The target was the large ribosomal subunit protein uL29 from Mycoplasma, a small and mostly helical protein. Its site lay mainly on the faces of its helices and combined hydrophobic side chains with charged and polar ones. The binder was an antibody Fv, a pair of heavy and light variable domains. All structures and outcomes here came from computational prediction rather than measurement, and real binding may differ.

Target sequence: MIKDLRGYETQEVKNMIIKLKAKLLENRFKLVQGELTNTAIFKETRRTIAQLLTILRERNEKLTAKDWQHYKEISDKKE

Starting design: VH: DVQLQESGPSLVKPSQTLSLTCSVTGDSLNLNHWSWIRKFPGNRLEYMGYVFLRGFPEYNPSLKSRISITRDTSKNQYYLDLNSVTTEDTATYYCANHNNVYWGQGTLVTVSA VL: DIVLTQSPATLSVTPGNSVSLSCRASQSIGNNLHWYQQKSHESPRLLIKYTSMLVSGIPSRFRGRGRGTRFRLSINSVETEDFGMYFCQQVYGDSTTFGGGTKLEIK

The two are predicted to dock like this:
């Protein structure tokens, strides 16, 4: 699994992390409202995020404030 | 080499569910972006949605009440279900993988009475 | 949604000449723009990622540039195999969108 992820460009890895984090937030809201029944997907998504973060660390890269601003915008729109 | 092939009916009646299968063969990156894109008559492309790895699906908001994208990793397949179709859903449907680097050949689905 | 406007709608060119295709975004998207080619009866082919990153296997006569809201795809010395449709795609927003396309045809 992590081997497949290493083929992505650093910008792609950053964008994936942001989108997955936004999706976790959106689906937690749906879970609280009773709209989501399959909860195993949360664990898988967190695991994928952790692997992508590991790849960034190996490349001496970090998500920047600008990257997190995009995530915050998605979060605000979904509320 | 990774190969994608769409399959399913070429004709669907209005109000029914359009169901398509994407079969993936070769040395696939089967845990990456799994997406469906369609091209309408007149050359307009529409991104329908995707599933990244085993994460949650992300759907085009215009379709979110009618669309489901699912996968079966044991078969290296993923699926599109589009409910309540109309003639406006007539299009060529493509599956794509790995941030749209690999594409299927496309399948024309006509919605008519 | 972020709207991408491609111009011109049709571009006629004699093989050997160079062309430039335009894509304009309704809001700034940084460098988050991809370019695709689609020939008749074929699937789309990804040419350029993130404004200027040429995809492996794509000829170097294709070049992308731009930033923010204005992007261009250049093709130096157009070859007969290059005729077809060209689409831009933004990958910045929470819902990715495509431009309406530019048809590159033989003059």
């Amino acid at each position: 699994m992590i081997k497949d992820l290493r083929g992505y460009e650093t910008q792609e890895v950053k964008n994936m992390i942001i989108k997955l984090k936004a999706k976790l937030l959106e689906n937690r809201f749906k879970l609280v409202q009773g709209e989501l029944t399959n909860t195993a997907i949360f664990k898988e998504t967190r695991r994928t995020i952790a692997q992508l973060l590991t790849i960034l660390r190996e490349r001496n890269e970090k998500l920047t404030a600008k990257d997190w601003q995009h995530y915050k915008e998605i979060s605000d729109k979904k509320e | 080499d990774v190969q994608l092939q769409e399959s399913g009916p070429s004709l669907v009646k209005p109000s029914q569910t359009l169901s398509l299968t994407c079969s993936v063969t070769g040395d696939s990156l089967n845990l990456n972006h799994w997406s469906w894109i369609r091209k309408f008559p007149g050359n307009r492309l529409e991104y329908m949605g995707y599933v990244f790895l085993r994460g949650f699906p992300e759907y085009n908001p215009s379709l979110k009440s009618r669309i489901s994208i699912t996968r079966d990793t044991s078969k290296n397949q993923y699926y599109l279900d589009l409910n309540s179709v109309t003639t406006e859903d007539t299009a060529t449907y493509y599956c794509a993988n790995h941030n749209n680097v690999y594409w299927g050949q496309g399948t024309l689905v006509t919605v008519s009475a | 949604d972020i709207v991408l406007t491609q111009s011109p709608a049709t571009l006629s060119v004699t093989p050997g000449n160079s062309v430039s295709l335009s894509c304009r975004a309704s809001q700034s998207i940084g460098n988050n723009l991809h370019w695709y080619q689609q020939k008749s009866h074929e699937s789309p082919r990804l040419l350029i990622k993130y404004t200027s990153m040429l995809v492996s296997g794509i000829p170097s006569r294709f070049r992308g540039r731009g930033r923010g809201t204005r992007f261009r795809l250049s093709i130096n010395s157009v070859e007969t195999e290059d005729f077809g449709m060209y689409f831009c795609q933004q990958v910045y927003g929470d819902s990715t969108t495509f431009g309406g396309g530019t048809k590159l045809e033989i003059k």

Residues are numbered sequentially along each chain, not by an antibody scheme. The prefixes H: and L: mark the binder's heavy and light chains, and residues without a prefix belong to the target.

In the starting model, CDR-H2 lay against a patch that included Met16, Leu20, Ile41 and Phe42. The light chain met a polar stretch around Glu9, Gln11, Glu12 and Asn15, and its CDR-L3 reached His70. Each mutant was made from the current lead, initially the starting design, and compared with it.

The first mutant combined H:F52M, H:R54M and H:E58Y, all in CDR-H2, and ranked worse. H:Phe52 had packed against Met16, Leu20 and Thr48, H:Arg54 had rested on Glu44, and H:Glu58 had formed a salt bridge with Lys23 while lying near the like-charged Glu26. Methionine lacks a flat ring and tyrosine lacks a charge, so both packing and ion pairing may have suffered. The mutant could not be placed reliably on the target, which left its new contacts unknown.

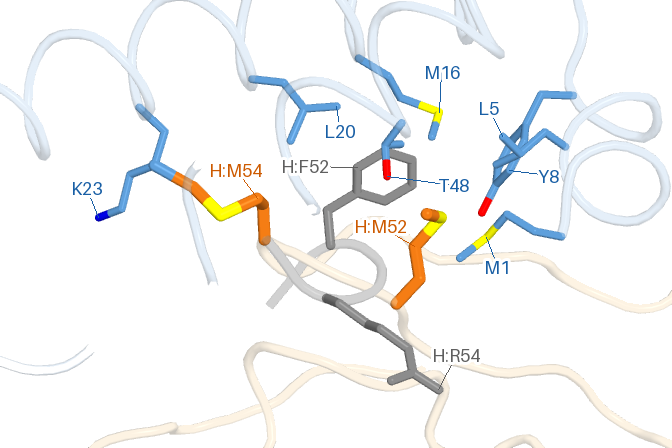
H:F52M and H:R54M near Met16, Leu20 and Thr48, with old side chains in gray, new ones in orange and target residues in blue. Only one of the repeated predictions is pictured each time, with dashes for its possible hydrogen bonds; a bond that most other predictions lack is treated as absent in the text.

With H:L53K, H:F56E and H:N99K together, predicted affinity was lower. In CDR-H2, H:Leu53 had touched Leu5 and Thr48, while H:Phe56 had nestled among Lys23, Leu24, Asn27, Ile41 and Phe42. H:Asn99 in CDR-H3 had hydrogen-bonded to Glu12. No dependable pose emerged, but putting charges against largely nonpolar surface was a plausible cost, since charged groups are hard to strip of water.

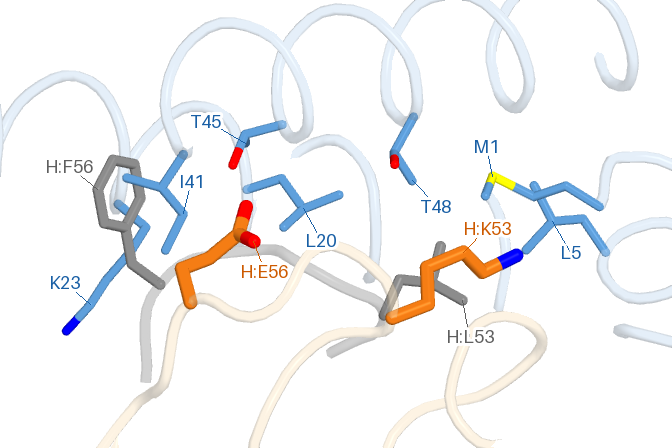
H:F56E and H:L53K laid onto the lead's pose, near Leu5, Lys23, Ile41 and Thr48.

The single edit H:F52W also ranked worse, and its binding mode was uncertain. Tryptophan kept the aromatic character of H:Phe52 but added a second ring and a polar NH. The space beside Met16, Leu20 and Thr48 apparently asked for something more specific than a large hydrophobic group.

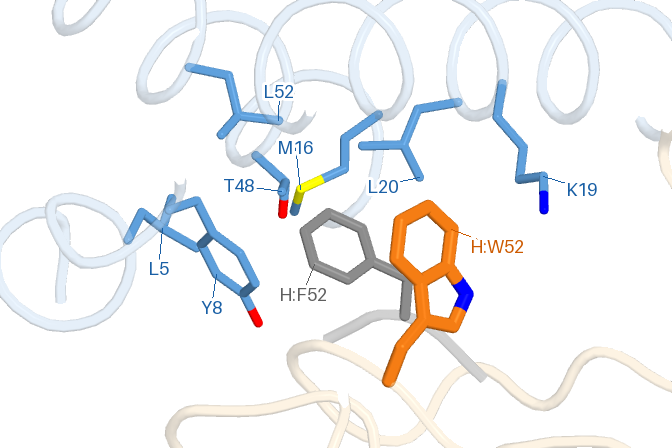
H:F52W beside Met16, Leu20 and Thr48.

H:L29Y and H:L31A in CDR-H1, joined by H:F56G, were expected to hurt. H:Leu29 had made no consistent contact, and H:Leu31 had leaned on Met1. Glycine removed the entire side chain that had reached Ile41 and Phe42, making it the likeliest cause, although the edits were not separated and the complex was poorly defined.

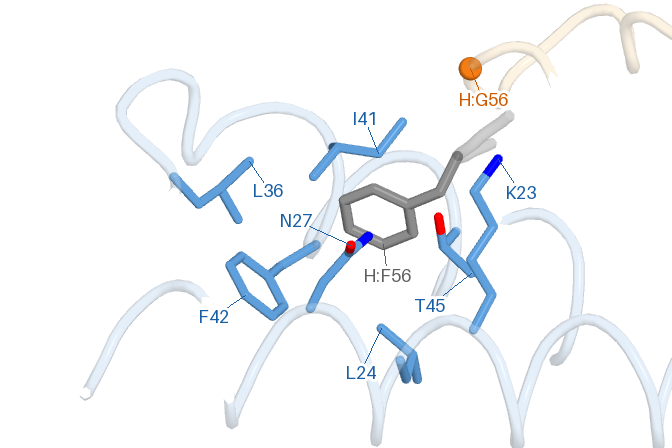
H:F56G near Lys23, Leu24, Ile41 and Phe42.

Next came H:L31Y, H:F52G and H:F56L, for which predicted affinity fell. This mutant put a ring at the position that had touched Met1 and took both phenyl rings out of CDR-H2. Leucine kept position 56 hydrophobic, but glycine offered no side chain to Met16 and Leu20. The prediction settled on no clear arrangement.

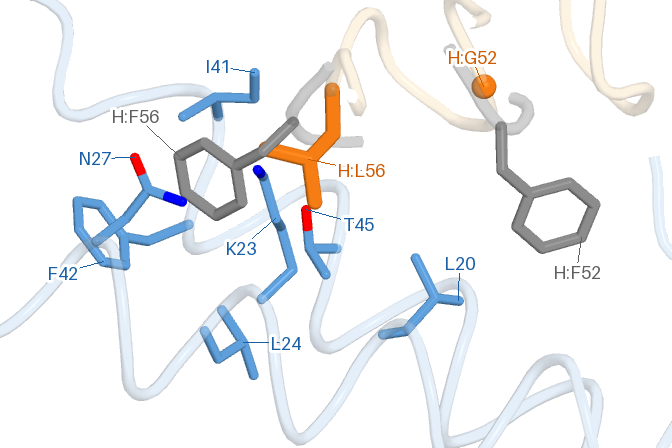
H:F56L and H:F52G laid onto the lead's pose, near Leu20, Lys23, Ile41 and Phe42.

H:R54T ranked about the same as the current lead and was not adopted. The arginine had packed against Glu44, whereas the shorter threonine packed against Thr48. One contact seemed to substitute for the other, suggesting that a positive charge here contributed little despite the nearby glutamate.

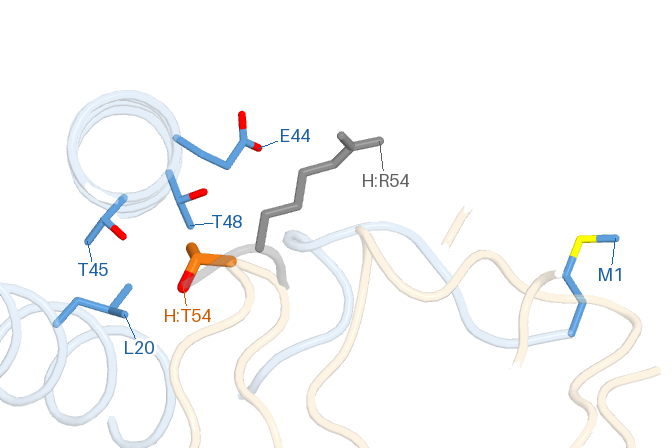
H:R54T near Glu44 and Thr48.

A mutant carrying H:L29H, H:F52M and L:Y50N ranked worse. L:Tyr50, in CDR-L2, had lain across Gln11 and Glu12 and hydrogen-bonded to Asn15. Asparagine can form hydrogen bonds too, but has neither the reach nor the broad face of tyrosine. The ring against Met16 and Leu20 was also gone, while position 29 had no steady contact to lose. Without a trustworthy pose, the cost could not be apportioned.

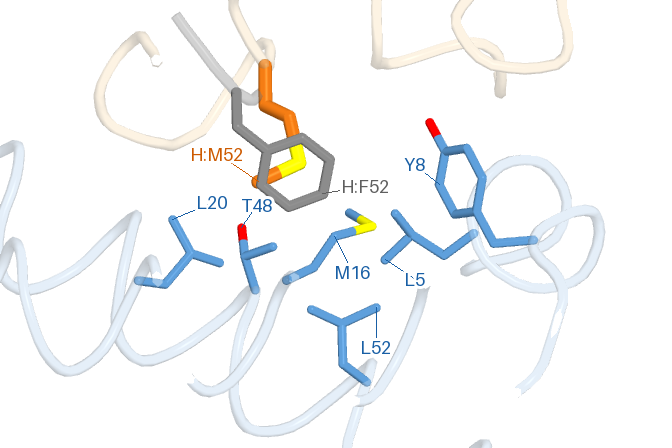
H:F52M near Met16, Leu20 and Thr48.

Predicted affinity also dropped with H:L29I, H:F52S and L:K49R, and the binder's placement was unresolved. Two edits were conservative: one changed a leucine with no regular contact, and the other kept the charge of the framework lysine paired with Glu12. The small, polar serine was the sharper departure and probably suited the hydrophobic patch poorly.

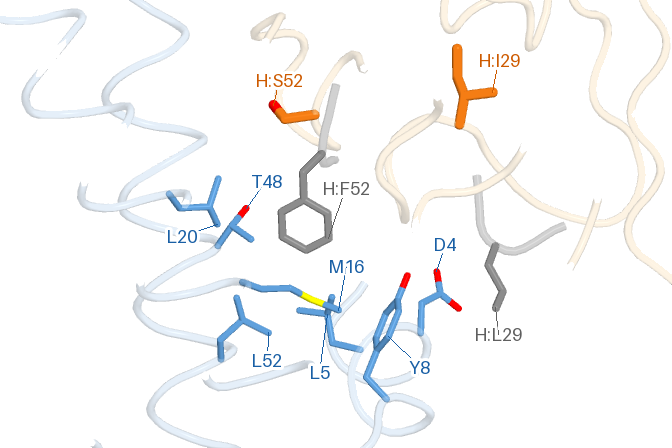
H:F52S and H:L29I laid onto the lead's pose, with Leu5, Met16, Leu20 and Thr48.

The combination of H:L31Y, H:N32Q and H:F52N was expected to hurt. It enlarged the CDR-H1 residues that had touched Met1 and Tyr8 and replaced the ring on Met16 and Leu20 with a polar amide. Crowding or lost hydrophobic packing could have been responsible, but the modelled complex was too uncertain to say.

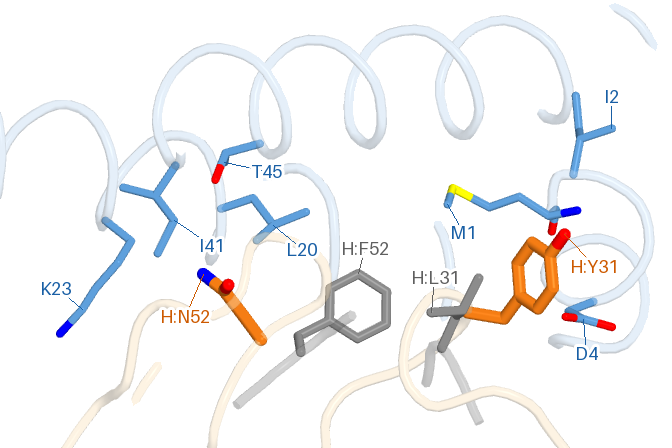
H:F52N and H:L31Y laid onto the lead's pose, near Met1, Asp4 and Leu20.

L:D94R, in CDR-L3, ranked better. The aspartate had only grazed Ile74, Lys77 and Lys78. Arginine formed a salt bridge with Glu26, hydrogen-bonded to the backbone of Ile74 and packed against Glu79. Its length and positive charge appeared to let it engage partners that aspartate could not use. Although L:Asn31 and L:Asn32 lost their hydrogen bonds to Gln11, this mutant became the current lead, and later mutants carried L:Arg94.

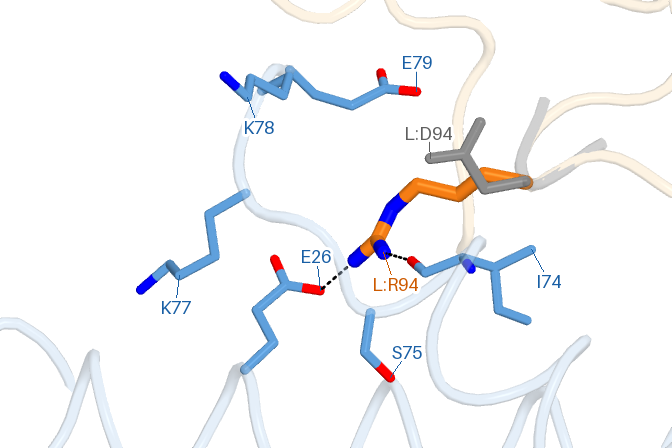
L:D94R near Glu26, Ile74 and Glu79.

On this background, L:Y50K lowered predicted affinity. A lysine near Glu12 might have offered an ion pair, but no convincing pose was found. The tyrosine's packing on Gln11 and Glu12 and its hydrogen bond to Asn15 were probably worth more than an added charge.

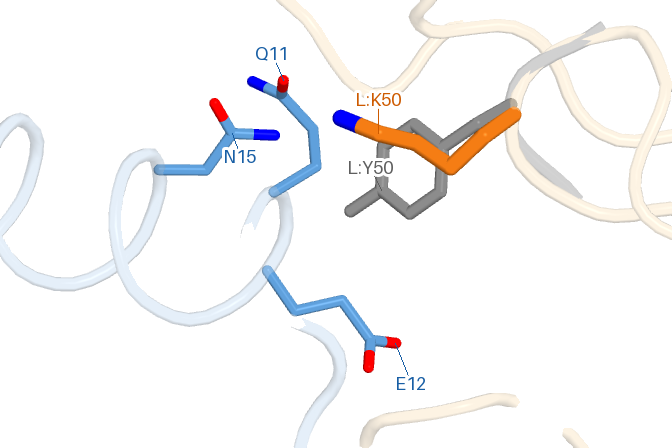
L:Y50K laid onto the lead's pose, beside Gln11, Glu12 and Asn15.

H:F56A ranked far worse and left the binder without a well-defined position. In the current lead, H:Phe56 packed against Lys23 and Ile41. A methyl group could hardly cover the same surface, and because this edit stood alone, it pointed directly to the value of the ring.

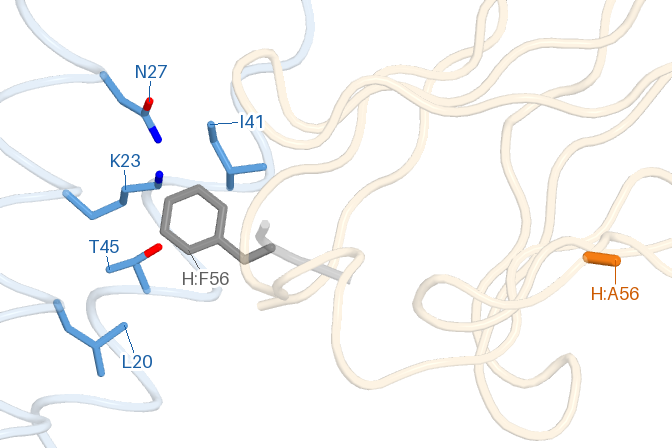
H:F56A laid onto the lead's pose, near Lys23 and Ile41.

Three aromatic replacements, H:L31F, H:F52Y and H:R54Y, were together expected to hurt severely. H:Leu31 had packed on Met1 and Asp4, H:Phe52 on Met16 and Leu20, and H:Arg54 had just brushed Glu44. Tyrosine at 52 may have pushed a hydroxyl into nonpolar surroundings, or the other rings may have fitted badly. No reliable structure distinguished these possibilities.

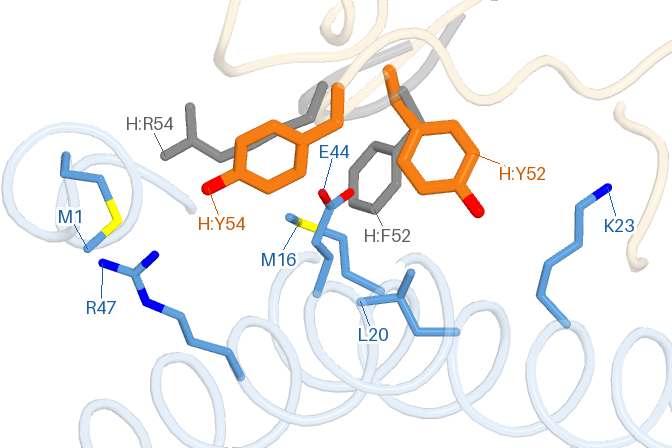
H:R54Y and H:F52Y laid onto the lead's pose, near Met16, Leu20 and Glu44.

For H:F56T, predicted affinity was lower, again with an indeterminate pose. Threonine is short, branched and partly polar, and it presumably could not reproduce the ring's packing against Ile41 and the hydrocarbon part of Lys23.

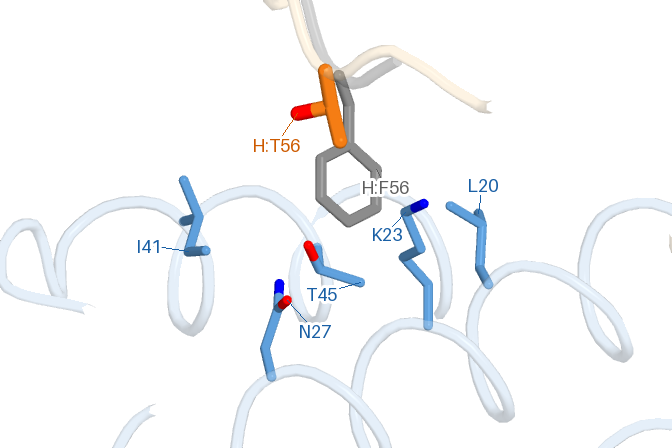
H:F56T laid onto the lead's pose, near Lys23 and Ile41.

H:Y50V, in CDR-H2, ranked far worse and yielded no credible complex. This tyrosine had made only glancing contact with Lys19, so its contacts did not explain the size of the loss. It may have helped to support the loop or the pairing of the two domains.

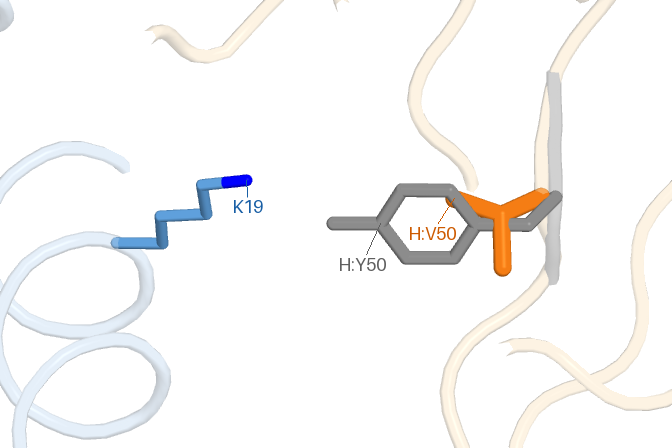
H:Y50V laid onto the lead's pose, near Lys19.

H:F52N on its own brought a large fall in predicted affinity, and the pose was again in doubt. The amide was a poor chemical match for Met16 and Leu20, where the phenyl ring had packed. Since smaller, larger and more polar replacements had all appeared in mutants that ranked worse, the position seemed to depend on both the shape and the nonpolar character of phenylalanine.

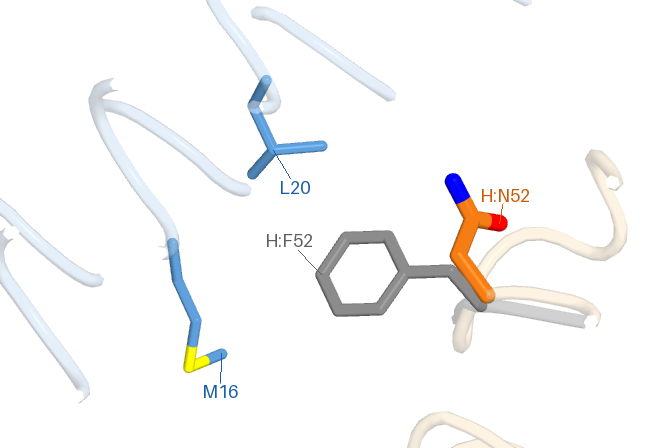
H:F52N laid onto the lead's pose, beside Met16 and Leu20.

H:N30H and H:N32A in CDR-H1, together with L:M53R in CDR-L2, ranked far better. L:Met53 had simply packed against Glu9, whereas arginine formed a salt bridge with it. H:Asn32 had hydrogen-bonded to Tyr8, and alanine both packed on that residue and made a backbone hydrogen bond to it. Histidine at 30 lightly touched Asp4, where asparagine had made no lasting contact.

Elsewhere, L:Asn31 and L:Asn32 regained their hydrogen bonds to Gln11, and H:Leu31 lost its contact with Met1. The new ion pair and a closer fit at Tyr8 were both plausible contributors, but no edit was tested alone. All three were carried forward into the new lead.

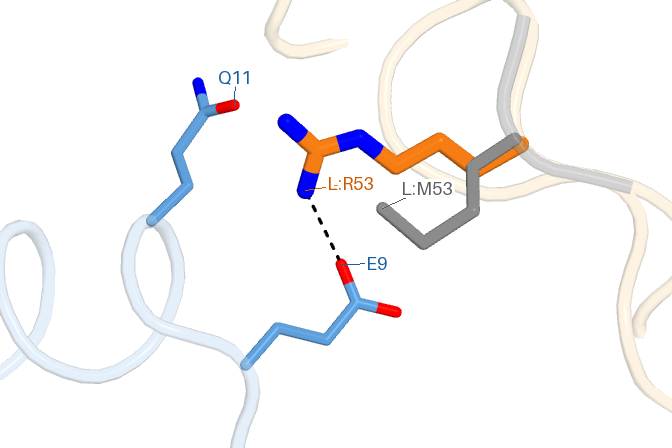
L:M53R near Glu9 and Gln11.

With H:G55E, L:Y50G and L:Y92N, predicted affinity was much lower. H:Gly55 had skimmed Ile41 and Thr45, and glutamate now pressed a charged side chain against the nonpolar Ile41. Glycine at L:50 gave up the packing on Gln11 and scarcely reached Glu9. In CDR-L3, L:Tyr92 had packed on His70, made a backbone hydrogen bond to it and hydrogen-bonded to Glu73, while asparagine instead made a backbone hydrogen bond to Asn15.

The whole binder shifted. H:Leu31 returned to Met1 and H:His33 hydrogen-bonded to Tyr8, but H:Asp27 came close to the like-charged Asp4. H:Ala32, H:Arg54 and H:Pro57 lost their respective packing on Tyr8, packing on Glu44 and backbone hydrogen bond to Lys23. The damage thus spread beyond the edited positions and could not be assigned to one of them.

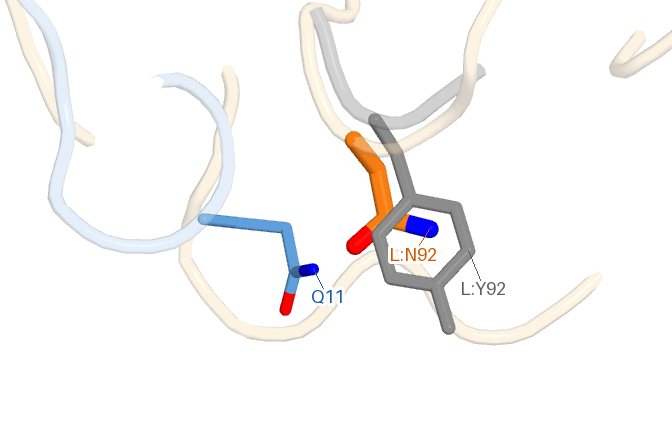
L:Y92N with the previous binder laid onto the new pose, and Gln11 drawn on the target.

The best design overall therefore carried H:N30H, H:N32A, L:M53R and L:D94R. It ranked far better than the starting design, and its interface was predicted with moderate confidence.

Final design: VH: DVQLQESGPSLVKPSQTLSLTCSVTGDSLHLAHWSWIRKFPGNRLEYMGYVFLRGFPEYNPSLKSRISITRDTSKNQYYLDLNSVTTEDTATYYCANHNNVYWGQGTLVTVSA VL: DIVLTQSPATLSVTPGNSVSLSCRASQSIGNNLHWYQQKSHESPRLLIKYTSRLVSGIPSRFRGRGRGTRFRLSINSVETEDFGMYFCQQVYGRSTTFGGGTKLEIK

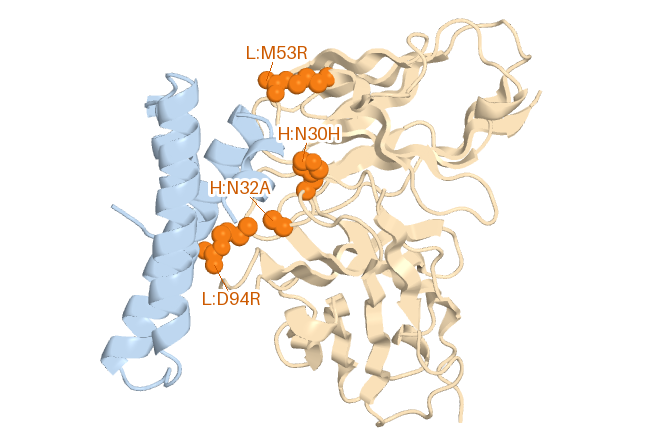
The final complex, with the target in pale blue, the binder in pale orange and the side chains that differ from the start as orange spheres.

Taken together, the predictions favored a hydrophobic CDR-H2 flanked by well-placed polar contacts. They preferred phenylalanine at H:52, against Leu5, Met16, Leu20 and Thr48, and at H:56, against Lys23, Ile41, Phe42 and their neighbors. They also favored tyrosine at H:50, which packed on Met16 in the final model, and at L:50, against Gln11. H:54 accepted threonine as readily as arginine.

Around that core, the predictions favored long, positive side chains that could reach the target's glutamates. The clearest case was L:Arg94 with Glu26, even though it lay near the like-charged Lys23. L:Arg53 paired with Glu9, and L:Lys49 with Glu9 and Glu12. These, along with H:Ala32 at Tyr8, H:Glu58 at Lys23 and L:Tyr92 at His70 and Glu73, belonged to the preferred interface without being individually proven. The changes to avoid, on these predictions, were shrinking the key aromatic residues, enlarging H:Phe52, placing polar or charged groups on the hydrophobic patch, and giving up a well-packed ring for the chance of a salt bridge.